# Designing a minibinder against EutN

The target was the bacterial ethanolamine utilization protein EutN.

Target sequence: MQMARVIGEVVSTVKDAKLTGITLLVVQPITPAGADTGRTLVALDSVGAGVGEHVFFVRGKEASFPFYPAEPPADAAIIGIVDHWDLA

Starting binder: SRLVREVAERYGVFIIEEIEVYREMVKELGNVILPVRIQVPKELKKKLNEKIADFLLNLLRDKVEKYMKKYAPGVKVKLSLDIKTGELSVIISN

Modelled complex:
């Protein structure tokens, strides 16, 4: 489980039925303090996130479950939108 | 009921992992309120009613509260589910 910022969307004509109707977003992983950490990656969007939003994402085999009963070929998926978390 | 229990198990783990990120965030930034919006799988969304939503929330609350009591005392989590949208609201605080 990591935080990230959505920085872009992958726009393509999808011919693979496994990805039909699934939005692909580019995310920049961040630390809990908001600093960039590691390289950007493509994640499947299960929550309807937009560019500029903060998200939680998962990697690996768990990434496909938000799309049940579909099993898209996914290495990463966005599973939550994080609203503002300013100091109380 | 198998789908509801599987969703509760898998999304319960996601919420617990978010609680651990929250605890790291508090160490770096101090006290914060962390609001997260999660979408349940479409297959469950199609089947949602008050009874199914209450059952799912009870399973999630039981799992999350057991974790917090043992590993994260002082963390509070508020869970709610919008039956119409399938949106699960997770508000983490201390």
């Amino acid at each position: 489980m990591q935080m990230a910022r959505v920085i872009g969307e992958v726009v393509s004509t999808v011919k693979d039925a496994k990805l039909t109707g699934i939005t692909l977003l580019v995310v920049q992983p961040i630390t809990p303090a908001g600093a960039d950490t590691g390289r950007t990656l493509v994640a499947l969007d299960s929550v309807g996130a937009g560019v500029g939003e903060h998200v939680f994402f998962v990697r690996g085999k768990e990434a496909s479950f938000p799309f049940y009963p579909a099993e898209p070929p996914a290495d990463a998926a966005i599973i939550g939108i994080v609203d503002h978390w300013d100091l109380a | 009921s198998r789908l509801v229990r599987e969703v509760a198990e898998r999304y319960g783990v996601f919420i617990i992992e978010e609680i651990e990120v929250y605890r790291e965030m508090v160490k770096e930034l101090g006290n914060v309120i962390l609001p997260v919006r999660i979408q349940v799988p479409k297959e469950l969304k199609k089947k949602l009613n008050e009874k199914i939503a209450d059952f799912l929330l009870n399973l999630l609350r039981d799992k999350v509260e057991k974790y917090m009591k043992k590993y994260a005392p002082g963390v509070k989590v508020k869970l709610s589910l919008d039956i119409k949208t399938g949106e699960l609201s997770v508000i983490i605080s201390n």

Every structure and outcome here came from computation, and none was measured in an experiment.

## 1. L29R

We began in the binder's first helix, where L29 rested against target A33. The binder bearing L29R was predicted to outperform the starting design, and it became our reference, the design to beat. The arginine kept that contact, hydrogen-bonded to the A33 backbone and formed a salt bridge with target D86. A polar side chain probably suited this spot because it could engage backbone groups that leucine could not.

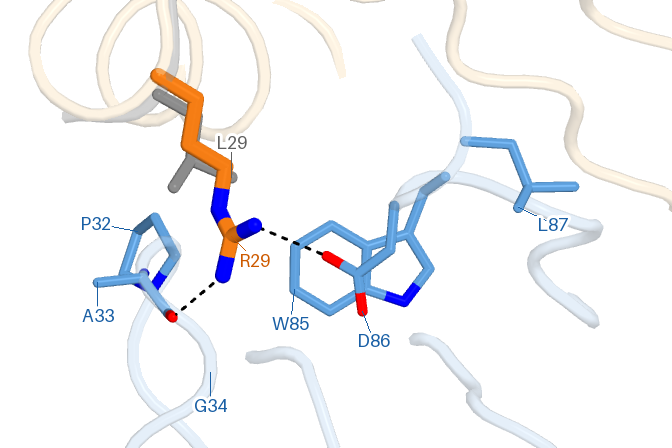
L29R near target A33, W85 and D86, with the old side chain gray, the new one orange and target residues blue. Throughout, dashed lines are the polar contacts of just the one model drawn; the description keeps to bonds found in a majority of the models.

## 2. E6L

Earlier in that helix, E6 lay against target F65. Modeling suggested that, upon E6L, the binder retained its affinity, so the reference stayed. Leucine touched both F65 and Y68 on the target, but binder P41 lost contact with target P66, perhaps offsetting any gain.

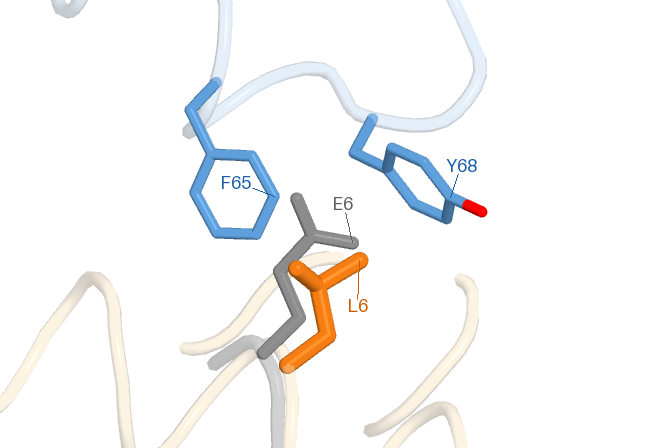
E6L beside target F65 and Y68.

## 3. L34E

On the binder's first strand, L34 nestled against target F56, V82 and W85. Predicted binding after L34E was far weaker. Glutamate held on to V82 alone, and binder V36 lost target G80. The likely problem was a charge, which prefers water, placed in a hydrophobic patch.

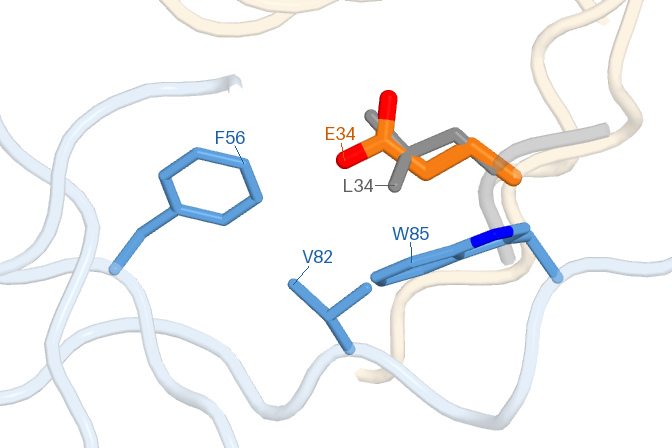
L34E with target F56, V82 and W85.

## 4. R29Q

Back at position 29, the reference's arginine engaged target A33 and D86. The binder bearing R29Q was predicted to perform like the reference, and we kept arginine. Glutamine gave up the salt bridge, but hydrogen-bonded to the backbone of target P32 and touched A33 and L87. So the charge seemed dispensable: what both polar residues shared was a hydrogen bond to this target loop.

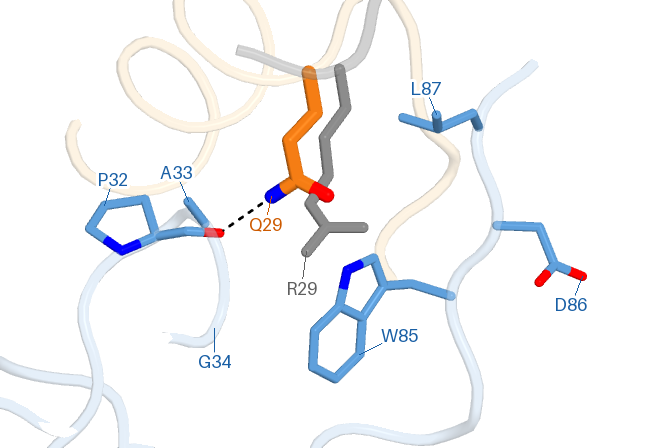
R29Q among target P32, A33, D86 and L87.

## 5. E17Y

Midway along the first helix, E17 touched target M1. Modeling suggested that, upon E17Y, the binder lost affinity. Tyrosine still reached M1, but binder F14 no longer did, and binder L34 lost target V82. The bulky ring may have disturbed the packing around it.

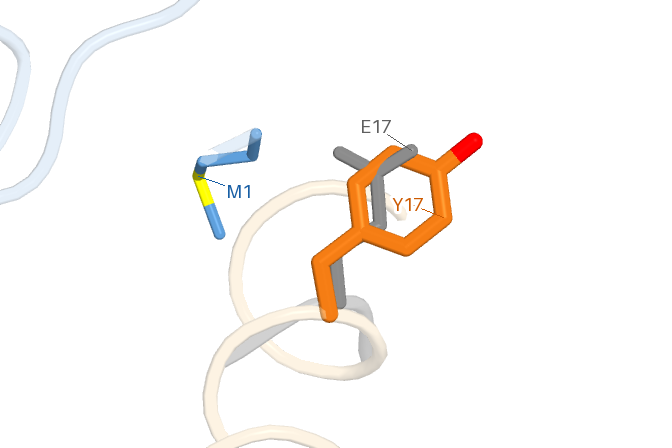
E17Y next to target M1.

## 6. R37V

On the strand, R37 formed salt bridges with target E53 and D83, lay against I81 and D83, and shared a backbone hydrogen bond with I81. Computed binding after R37V was weaker. Only the backbone bond survived. Valine suits strands, but it presumably lacked the reach and charge to serve this acidic pair.

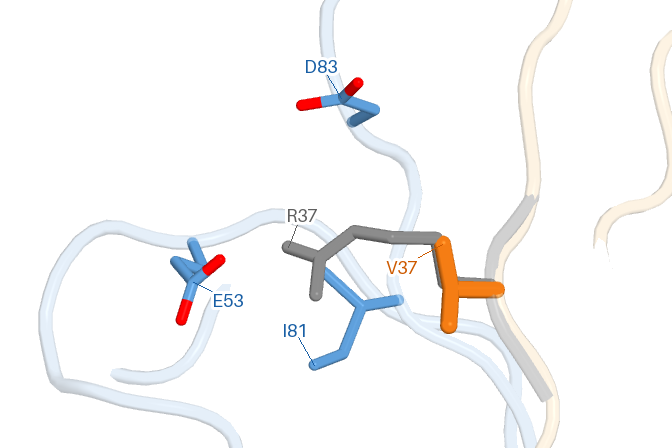
R37V with target E53, I81 and D83.

## 7. R37Y

The next mutant put tyrosine in place of that same arginine, the partner of target E53 and D83. The binder bearing R37Y was predicted to fall far short of the reference. Tyrosine kept the backbone bond to target I81 and touched D83, but made neither salt bridge. Both substitutions thus pointed to a need for positive charge, though the contacts did not explain why tyrosine fared worse than valine.

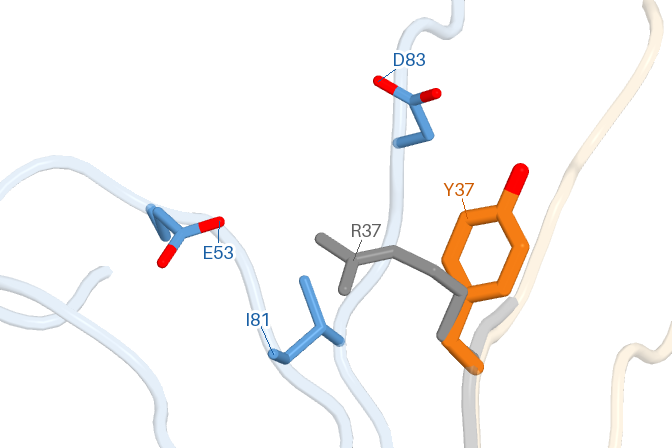
R37Y with target E53, I81 and D83.

## 8. F14Q

In the first helix, F14 sat among target M1, V58, E62 and I79. Modeling suggested that, upon F14Q, the binder lost much of its affinity. Glutamine touched only I79, also hydrogen-bonding to its backbone. Farther away, binder L34, P41 and E43 each lost a contact. The ring was probably an anchor whose broad packing a hydrogen bond could not replace.

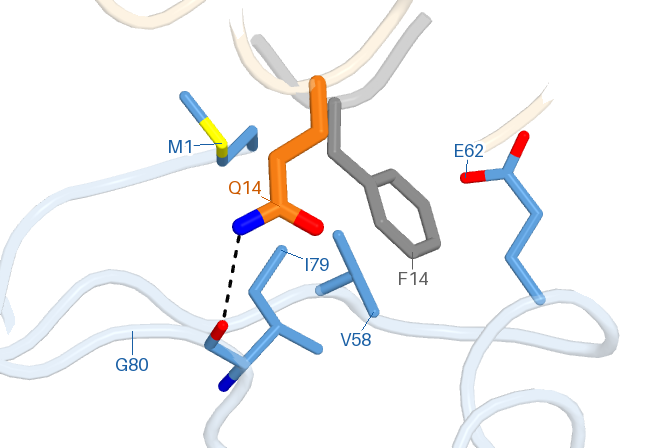
F14Q among target M1, V58, E62 and I79.

## 9. R10K

One turn earlier, R10 leaned on target F65 and, in the reference, formed a salt bridge with E62. Predicted binding after R10K was about the same, and arginine stayed. Lysine preserved both interactions, suggesting that either long, positive side chain could do the job.

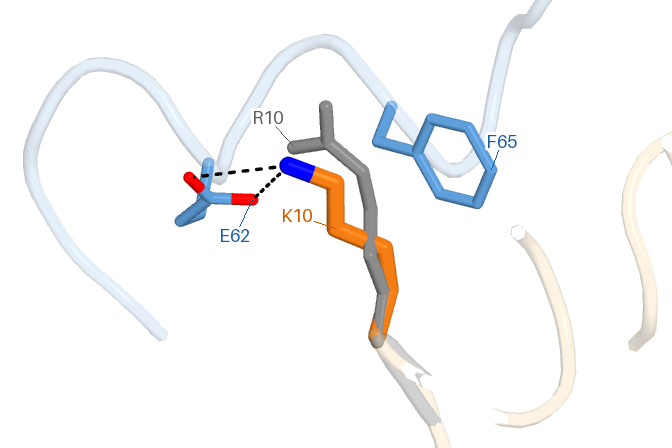
R10K beside target E62 and F65.

## 10. E6M

We returned to binder E6 and its contact with target F65. The binder bearing E6M was predicted to match the reference, which we kept. Like leucine, methionine added a contact with target Y68. Extra hydrophobic surface here apparently counted for little.

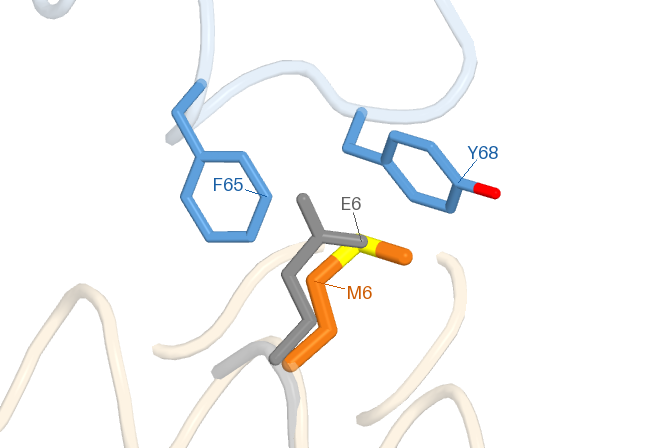
E6M beside target F65 and Y68.

## 11. I33M

In the binder loop before the strand, I33 only grazed target H84, W85 and A88. Modeling suggested that affinity held steady upon I33M, so the reference stood. Methionine merely brushed H84 and W85, and probably neither side chain contributed much.

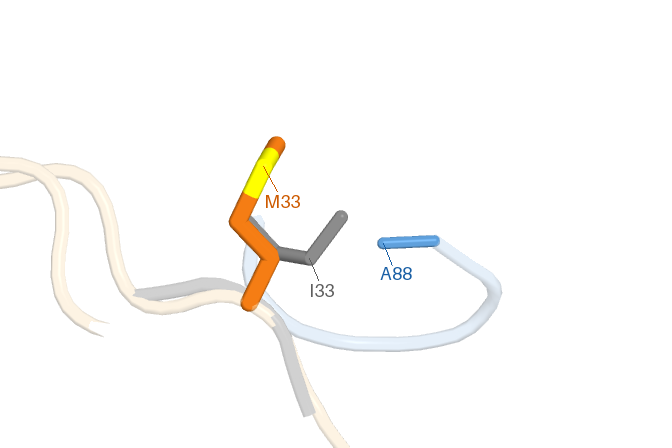
I33M near target A88.

## 12. E17P

Next came proline for E17, the helical residue touching target M1. Computed binding after E17P was far weaker. Proline still touched M1, but neighboring binder E18 lost that contact. Proline lacks the backbone amide hydrogen that a helix relies on, so it may have distorted this central stretch. Like tyrosine, it kept its own contact while a neighbor lost one.

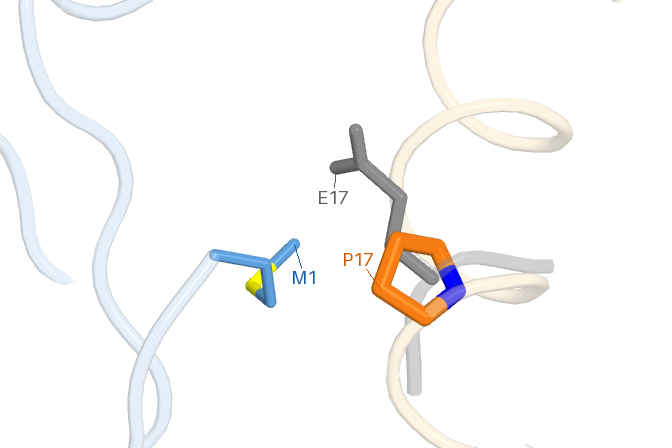
E17P next to target M1.

## 13. E28D

Near the end of the first helix, E28 rested on target A33. The binder bearing E28D was predicted to do about as well as the reference, and glutamate stayed. The shorter aspartate made no lasting contact with the target, which suggested that the original one mattered little.

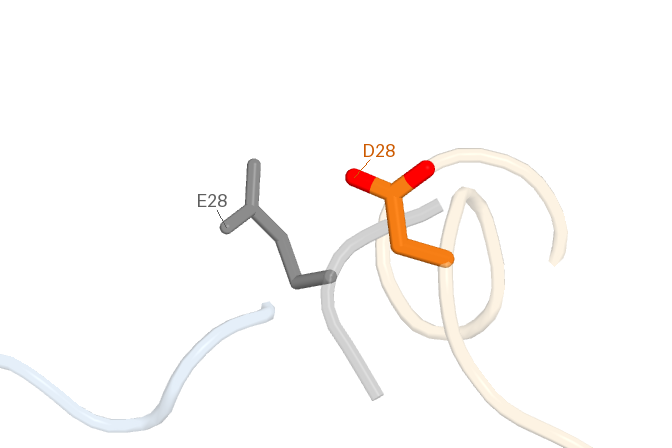
E28D, with the old binder overlaid on the new pose and no target residue near enough to draw.

## 14. E43W

In the binder's second helix, E43 touched target Y68 and P69. Modeling suggested that E43W left affinity essentially unchanged, and we did not carry it forward. Tryptophan touched only Y68, while binder P41 lost target P66. The large ring apparently found no extra surface to use.

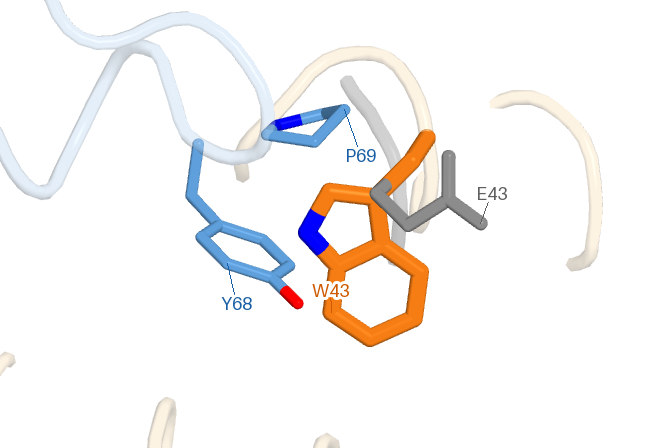
E43W beside target Y68 and P69.

## 15. E18M

Back in the first helix, E18 lay against target M1 and F56. Predicted binding after E18M was stronger, and this mutant, still carrying L29R, became the reference. Methionine kept both contacts and added target I79, which binder F14 also touched. Replacing a charge with a flexible, nonpolar chain probably made a better match for this hydrophobic surface.

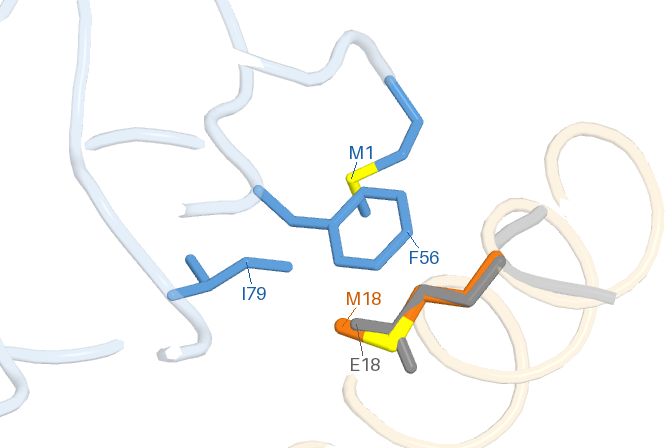
E18M with target M1, F56 and I79.

## 16. E6L

In the new reference, E6 still lay against target F65, and leucine was tried again. The binder bearing E6L was predicted to perform like that reference, so E6 remained. Leucine again added target Y68, but binder E43 lost it. Binder R10 also lost its salt bridge to target E62, and binder E17 came near that like charge. Gains and losses may have balanced.

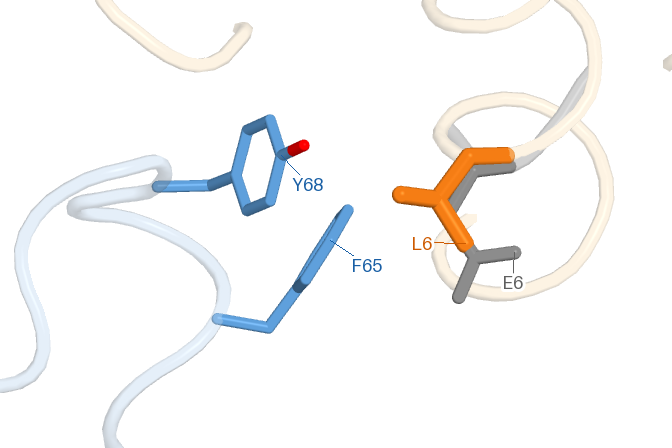
E6L in the E18M background, beside target F65 and Y68.

## 17. L3M

At the start of the first helix, L3 touched target Y68. Modeling suggested that, upon L3M, the binder retained its affinity, and leucine stayed. Methionine kept the contact, so either hydrophobic residue seemed adequate. Other contacts shifted with little net effect: binder E6 reached target Y68, for example, while binder V7 lost target F65 and binder R10 lost its salt bridge.

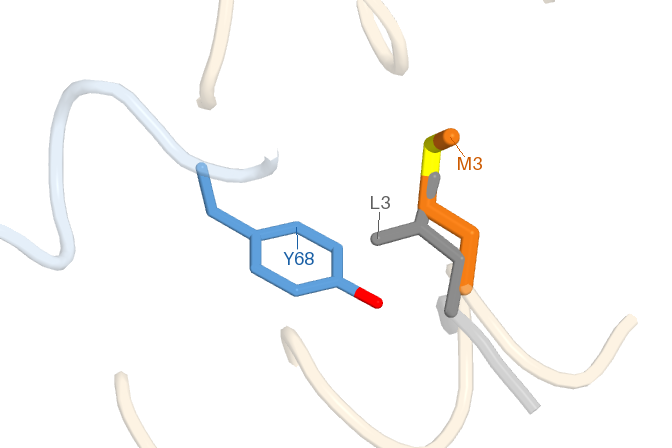
L3M beside target Y68.

## 18. I33T

We revisited binder I33, the loop residue skimming target H84 and W85. Computed binding after I33T was about the same, and isoleucine stayed. Threonine skimmed the same pair. With methionine also tolerated, this position seemed too loosely engaged for its chemistry to matter much.

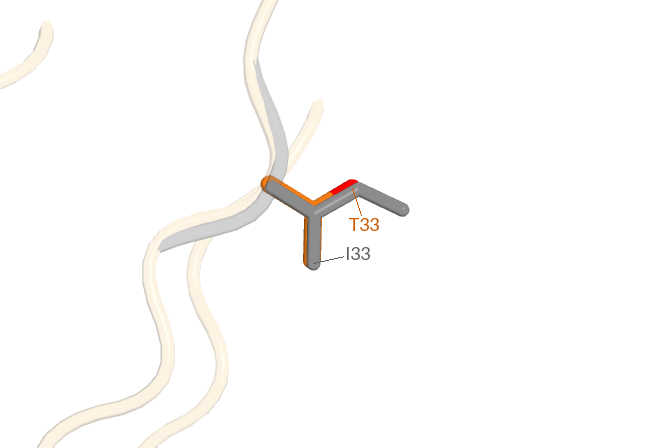
I33T, with no target residue near enough to draw.

## What this target wants

The best design carried L29R and E18M. It was predicted to bind better than the starting design, with a confidently modeled interface.

Final binder: SRLVREVAERYGVFIIEMIEVYREMVKERGNVILPVRIQVPKELKKKLNEKIADFLLNLLRDKVEKYMKKYAPGVKVKLSLDIKTGELSVIISN

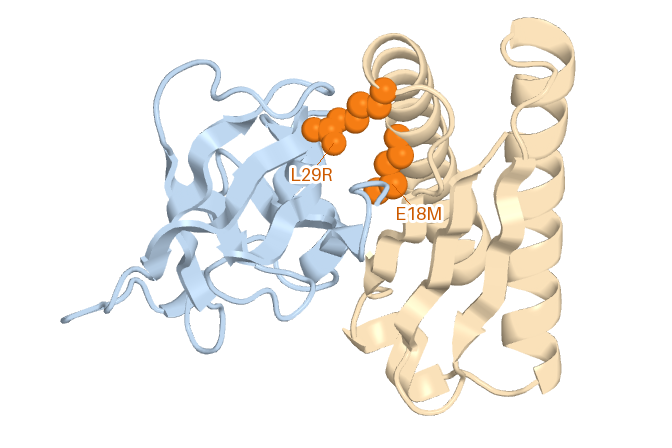
The final complex, with the target pale blue, the binder pale orange and the substituted side chains, M18 and R29, as orange spheres.

The predictions favored a hydrophobic center: on the binder, an aromatic ring at position 14, methionine at 18 and leucine at 34, together covering target M1, F56, V58, I79, V82 and W85. Around that center, they favored specific polar partners. Arginine at binder position 37 paired with target E53 and D83, and arginine or glutamine at 29 hydrogen-bonded to the backbone of the target's P32–A33 loop.

Binder position 10 accepted either arginine or lysine, while the substitutions tried at 3, 6, 28, 33 and 43 made little predicted difference. The changes to avoid, according to the models, were a polar residue at 14, a negative charge at 34, loss of the positive charge at 37, and tyrosine or especially proline at 17.